Remodelling a minibinder against the sulfur relay protein DsrH

The starting design was a helical minibinder of 94 residues, modelled against DsrH from Rheinheimera.

Target sequence: MILYQCTGQSTAASPRLLSLITPHDALLFRQDGVYQLLTDQQWPTSKLFALQQDINDRQLPCPPKVQLLSDAEWVELCQKAQQVLLC

Starting design: MSKLSKKEEKEVEKETEELIKLFKEGVKKGLSNEEIIKRIMERLKGLPDYEEVLEAIGFEMLKKAVEILKKELGEEKAEEFRQIFVSVFMKVFN

This is the structural model for those sequences.
Amino acid sequence: MILYQCTGQSTAASPRLLSLITPHDALLFRQDGVYQLLTDQQWPTSKLFALQQDINDRQLPCPPKVQLLSDAEWVELCQKAQQVLLC
Amino acid sequence: MSKLSKKEEKEVEKETEELIKLFKEGVKKGLSNEEIIKRIMERLKGLPDYEEVLEAIGFEMLKKAVEILKKELGEEKAEEFRQIFVSVFMKVFN
């Protein structure tokens, strides 16, 4: 499993990055990346996460089909991943 | 995905074979993934316009390489290559 961390309001890599992501990989949205969850973007995996603090700090609604993580749960997710990459 | 031109198909085949060769050599020598990534990056940087090449045909290269490696070395090694290639892709565009 590769964990992709998205921190910006758009994917940093080209649109081709989404085609490289498998259903077994995970996307984690943190910082301003949580705004991407408000779009109609279809994601290549159902394993979608966001930091609870980043959602709360921006007063965003709870995105459907996204698991909100504490900082401790974020660390645990990173430890399970074979790689952690910024996107 | 749109269909590739005949020129692009030949480029995919050539570059895919080179990456598989580098991966197999690294595995045989017991190199770490980081060392294999460095060798692949050196190969790519030697190509003119490698960023445009990788963006245009990178997905097809990965797809073909995974299919070949799965048949030759099994699913575990094909997944290992996939993780290496994604790391290379992210280093080029990030």
């Amino acid at each position: 499993m590769i964990l992709y961390q998205c921190t910006g309001q758009s994917t940093a890599a080209s649109p081709r990055l989404l085609s490289l992501i498998t259903p077994h990989d995970a996307l984690l949205f943190r910082q301003d990346g949580v705004y991407q969850l408000l779009t109609d973007q279809q994601w290549p995996t159902s394993k979608l996460f966001a930091l609870q603090q980043d959602i709360n700090d921006r007063q965003l609604p709870c995105p459907p089909k996204v698991q909100l993580l504490s900082d401790a749960e974020w660390v645990e997710l990173c430890q399970k991943a074979q790689q952690v990459l910024l996107c | 995905m749109s269909k590739l031109s005949k020129k692009e198909e030949k480029e995919v085949e050539k570059e895919t074979e080179e990456l598989i060769k580098l991966f197999k050599e690294g595995v045989k020598k017991g190199l770490s993934n980081e060392e294999i990534i460095k060798r692949i990056m050196e190969r790519l940087k030697g190509l003119p316009d490698y960023e445009e090449v990788l963006e245009a045909i990178g997905f097809e290269m990965l797809k073909k390489a995974v299919e070949i490696l799965k048949k030759e070395l099994g699913e575990e090694k094909a997944e290992e290559f996939r993780q290496i290639f994604v790391s290379v892709f992210m280093k080029v565009f990030n």

The binder sat mainly on its fourth helix. Its V86, F89 and M90 lay against target I2, Y4, R16, L17 and L20, its R82 formed a salt bridge with target D25, and its Q83 hydrogen-bonded to target Q82 and Q83. All structures and binding effects here were computed, and none was measured. Each round added binder substitutions to the best design so far, called the parent sequence.

Round 1 introduced M1S and F59V. Provided both were present, the binder's hold was predicted to tighten greatly. Binder position 1 made no steady contact either way. On the third helix, F59 had rested on target S19, while the smaller valine also reached L20, a plausible hydrophobic partner. Neither substitution was tested alone, and both entered the parent sequence.

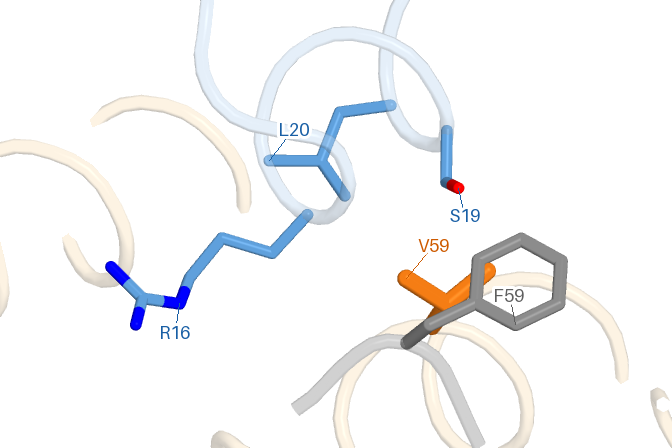
F59V beside target R16, S19 and L20, with the old side chain gray, the new one orange and target residues blue. Throughout, dashed lines are the polar contacts of just the one model drawn; some don't hold up in repeat predictions, and the text doesn't count them.

Round 2 paired R82M with F89Y. The bottom line was much poorer predicted binding. R82 had lain against target I2 and T22 while pairing with D25, and F89 had touched target L20. The variant could not be placed reliably. Methionine cannot form a salt bridge, but the tyrosine may also have contributed.

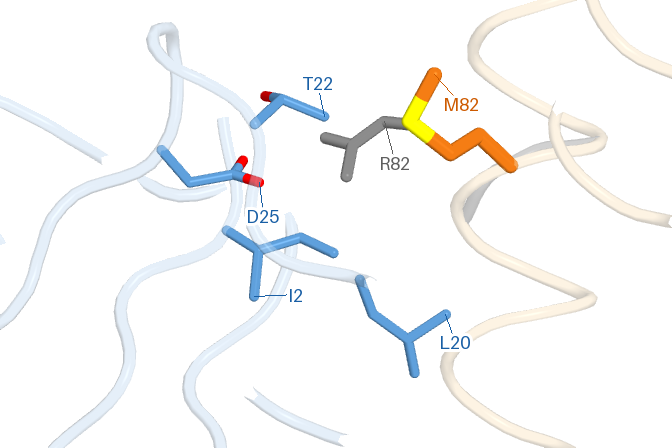
R82M overlaid on the parent's pose, with target I2, L20, T22 and D25.

Round 3 tried R82Y alone. Were the binder to adopt it, the expected result would be a large loss of binding. Again no dependable pose emerged, suggesting that a neutral ring could not replace arginine's long, charged side chain beside target D25.

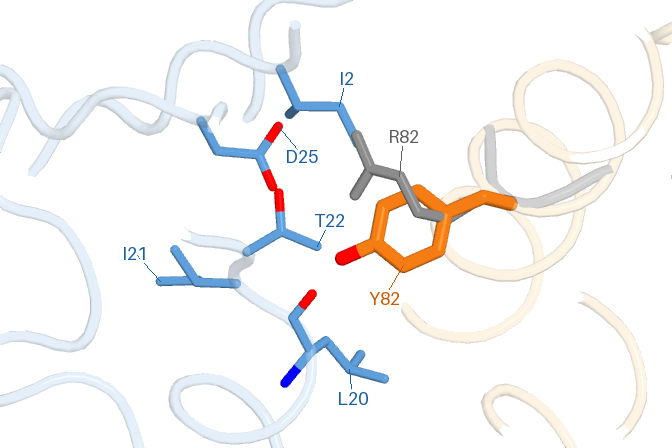
R82Y overlaid on the parent's pose, with target I2, T22 and D25.

In round 4, the F89Y and N94K variant was built from the parent sequence, and was predicted to be the weaker binder. Tyrosine kept phenylalanine's contact with target L20 and added R16. At the binder's C-terminus, N94 had grazed target L86, whereas lysine found no stable partner. Either the added hydroxyl or the added charge could have been responsible.

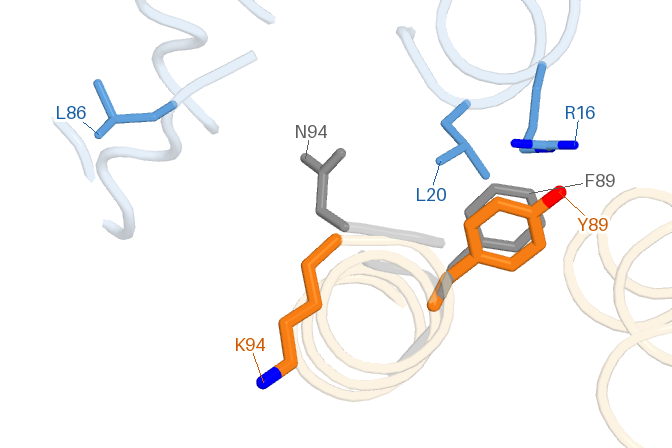
F89Y and N94K with target R16, L20 and L86.

Carrying E79Q in round 5, the binder was predicted to bind far worse than its parent. E79, on the fourth helix, had only brushed target M1 and Q82, yet removing its charge left the pose uncertain. Such light contacts did not explain the loss.

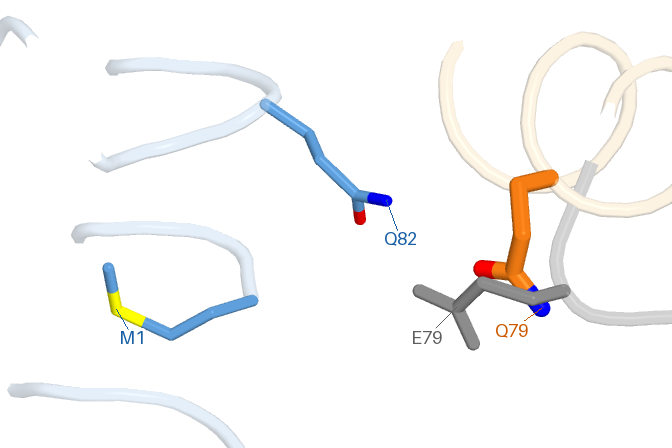
E79Q with target M1 and Q82.

Round 6 made V59E. With it present, the modelled hold on the target loosened. Glutamate kept valine's contact with target S19 but lost L20, although binder V86 and M90 gained contacts elsewhere. A carboxylate was probably a poor neighbor for that leucine.

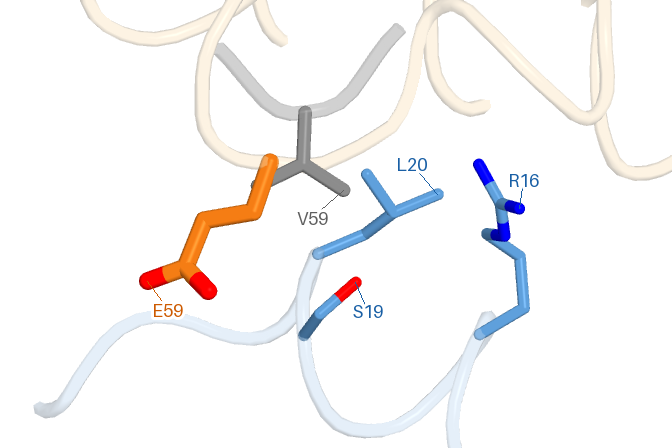
V59E with target R16, S19 and L20.

Round 7 combined Y50S and S87K, and the verdict was improved predicted binding. Binder position 50, in a loop, had no lasting contact before or after. S87 had hydrogen-bonded to target Q83, whereas lysine only skimmed Q83 and L85. The contacts offered no clear reason for the gain. Both substitutions were carried forward.

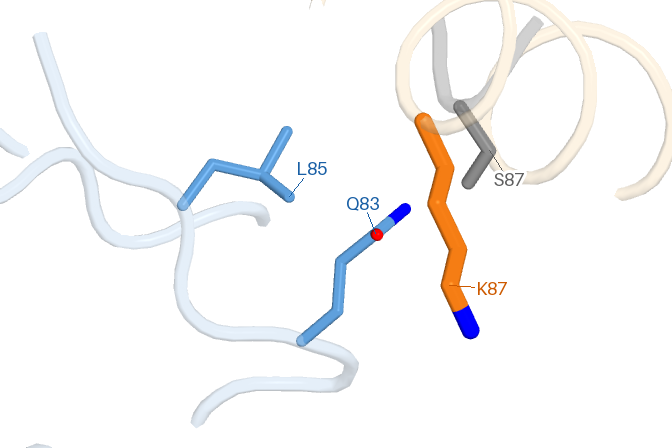
S87K with target Q83 and L85.

Round 8 tested V86W and F89I. Were the binder to take on both, predicted binding would fall steeply. V86 had touched target I2, and tryptophan added Y4, L20 and V84, hydrogen-bonding to Y4. Isoleucine, however, only grazed target L17 and L20, where phenylalanine had been seated. The bulky tryptophan may have crowded its neighbor, so more contacts did not necessarily mean a better fit.

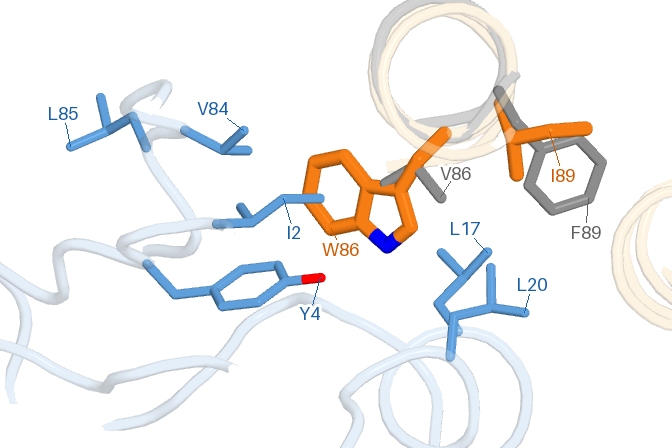
V86W and F89I with target I2, Y4, L17, L20 and V84.

The round 9 variant added S2R and E79S to the parent sequence, and was computed to be much the weaker binder. Binder S2 had lightly touched target R16, as E79 had target M1 and Q82, and the variant had no trustworthy pose. Arginine could have repelled R16, though round 5 had shown that losing E79 alone could be costly.

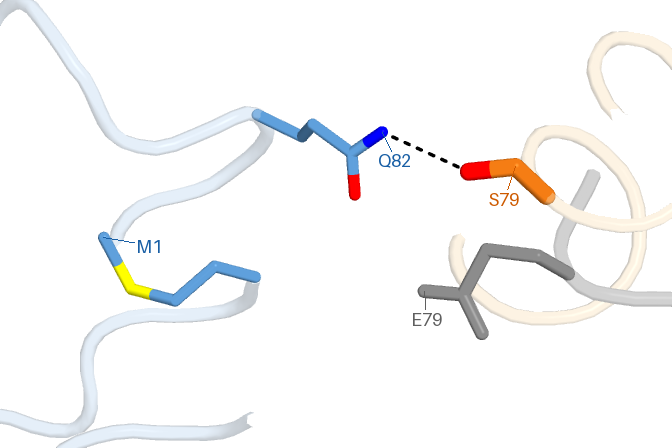
E79S with target M1 and Q82.

Bearing R82K in round 10, the binder was expected to bind far worse than its parent. Lysine preserved the salt bridge to target D25 and the contact with T22, even adding a hydrogen bond to T22. The contacts therefore did not account for the drop. Taken with the earlier substitutions here, it suggested a need for arginine's reach or flat guanidinium group as well as its charge.

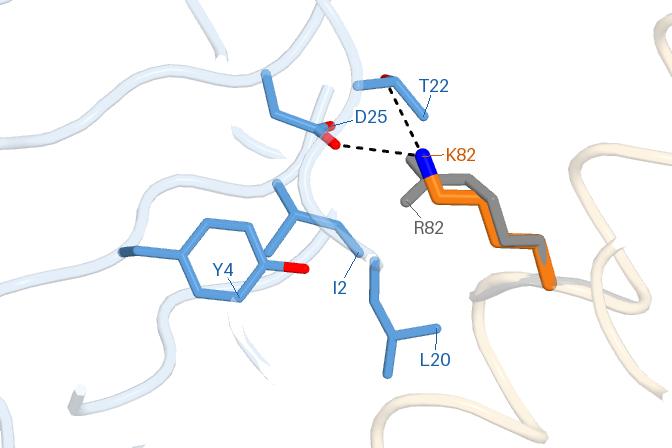
R82K with target I2, T22 and D25.

Round 11 made F89L. Provided leucine was there, the binder's grip was predicted to tighten. Phenylalanine had contacted target L17 and L20. Leucine kept only L20, while binder R82 regained a contact with target I2. A smaller, still nonpolar side chain may have let the helix settle more comfortably. F89L joined the parent sequence.

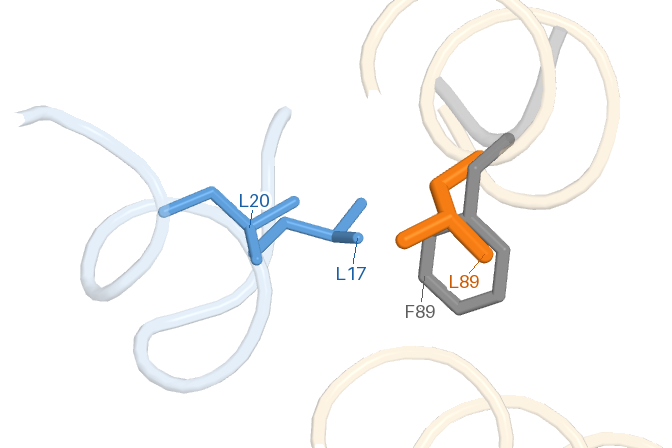
F89L with target L17 and L20.

Round 12 followed with L89K, and the upshot was much poorer predicted binding. Leucine had rested on target L20, but with lysine no convincing pose was found. Burying a charge against this hydrophobic patch was the likely cost.

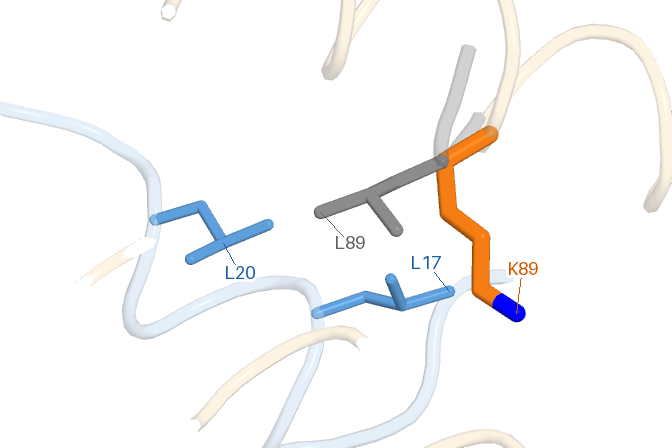
L89K with target L17 and L20.

Round 13 brought in E55R and F93L. Were both adopted, a large loss of binding would be expected. E55, on the third helix, had hydrogen-bonded to target S14, lain against R16 and L17, and formed a salt bridge with R16. Arginine merely touched S14. Leucine at 93 kept little of phenylalanine's contact with target L17, and binder N94 lost its hydrogen bonds to the target backbone. Charge reversal beside R16 was a plausible cause, but was not isolated.

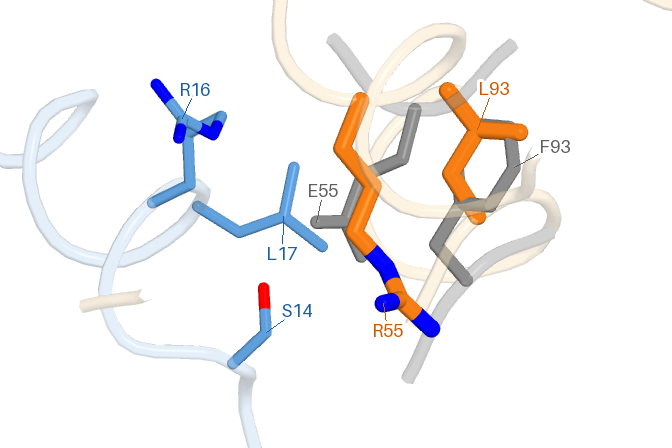
E55R and F93L with target S14, R16 and L17.

In round 14, the N94M variant was derived from the parent sequence, and was predicted to be the stronger binder. Asparagine had hydrogen-bonded to the backbone of target A13 and L86. Methionine gave up those bonds and nestled against A12, A13, L86 and C87. This largely nonpolar site apparently preferred a flexible hydrophobic side chain, consistent with lysine finding no partner there earlier. N94M was kept.

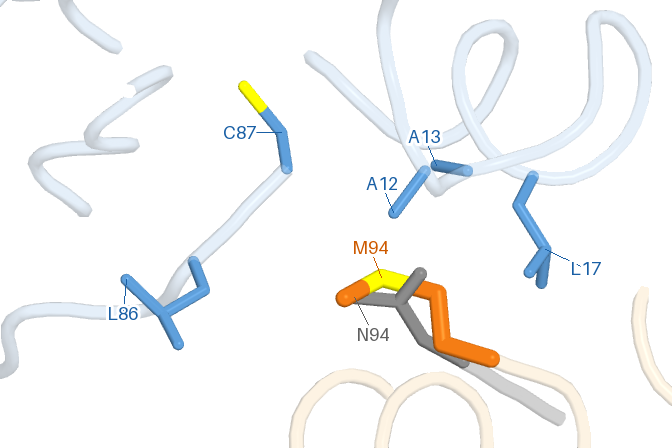
N94M with target A12, A13, L86 and C87.

Carrying M90E in round 15, the binder was computed to bind far worse than its parent. Methionine had lain on target Y4 and L17. Glutamate left both for L85, and binder K63, K87 and F93 lost their contacts with target leucines. A charge amid the hydrophobic interface probably unsettled the packing around it.

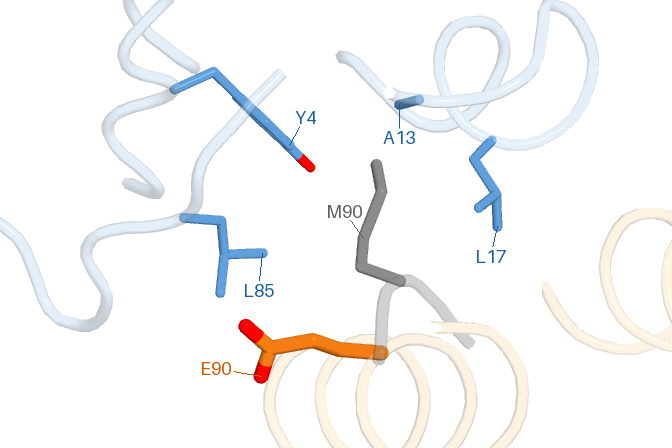
M90E with target Y4, L17 and L85.

Round 16 joined E52R with L89R. With both present, the hold was predicted to loosen sharply. Binder E52 had grazed target R16, L89 had sat on target L20, and the variant could not be positioned with confidence. Arginine at 89 echoed the lysine result, while arginine at 52 may have added repulsion from R16.

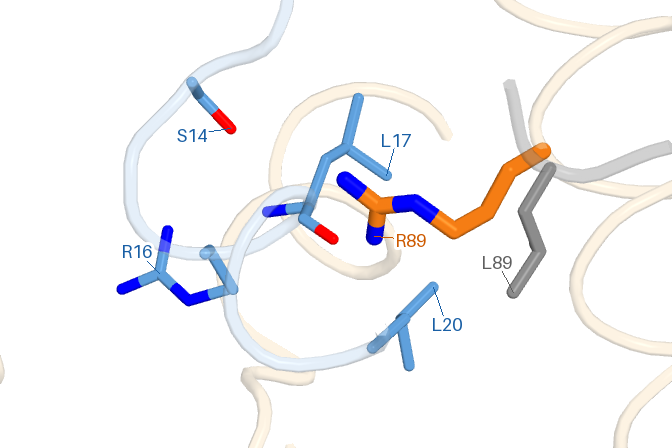
L89R overlaid on the parent's pose, with target R16, L17 and L20.

Round 17 tried E52F and K87M. The bottom line was much poorer predicted binding. Phenylalanine lost glutamate's light contact with target R16, and methionine only brushed target Q83 and L85, where lysine had by now settled against L85. Binder E55 lost its hydrogen bond to target S14, and F93 gained contacts with target R16 and L20. The interface seemed to have shifted, though neither substitution could be singled out.

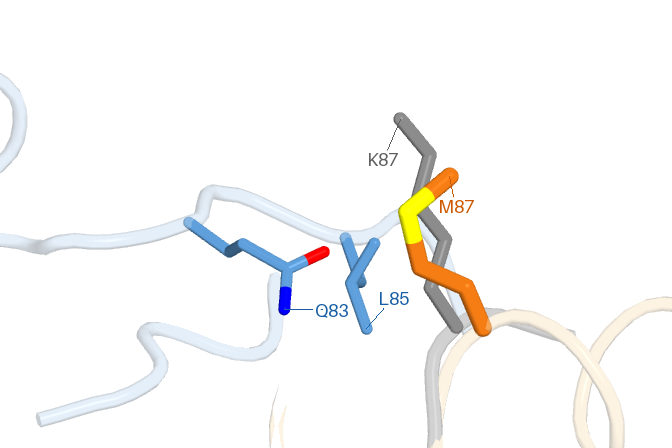
K87M with target Q83 and L85.

The best design overall came from round 14 and carried M1S, Y50S, F59V, S87K, F89L and N94M. It had a confidently modelled interface and was predicted to bind far better than the start.

Final design: SSKLSKKEEKEVEKETEELIKLFKEGVKKGLSNEEIIKRIMERLKGLPDSEEVLEAIGVEMLKKAVEILKKELGEEKAEEFRQIFVKVLMKVFM

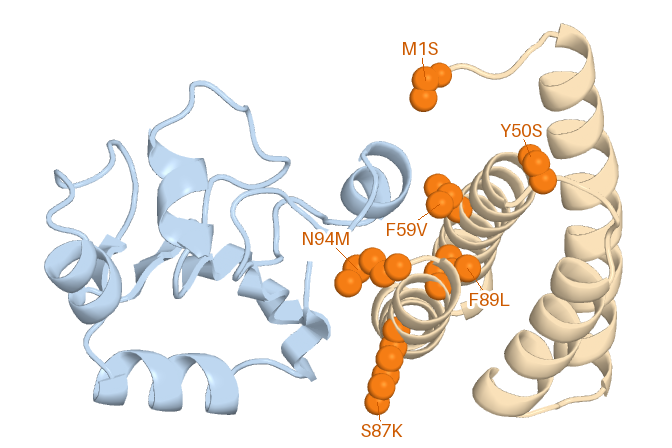
The final complex, with the target pale blue, the binder pale orange and side chains that differ from the start as orange spheres.

The predictions favored a hydrophobic center of well-fitted side chains. Binder V59, L62 and L89 covered target L20, while V86, M90 and F93 covered target I2, Y4 and L17. Leucine was preferred to phenylalanine at 89, and methionine to asparagine at 94, against target A12, A13, L86 and C87. Around that center, the favored design kept binder R82 opposite target D25, E55 opposite target R16 and S14, K63 beside target S19, Q83 against the target glutamines and K87 on target L85. It also kept E79, for reasons the contacts did not reveal.

The predictions argued against charges at binder positions 59, 89 and 90, against neutralizing E79, and against replacing R82, even with lysine. On less certain evidence from paired substitutions, they also disfavored tryptophan at 86 and new positive charges near target R16.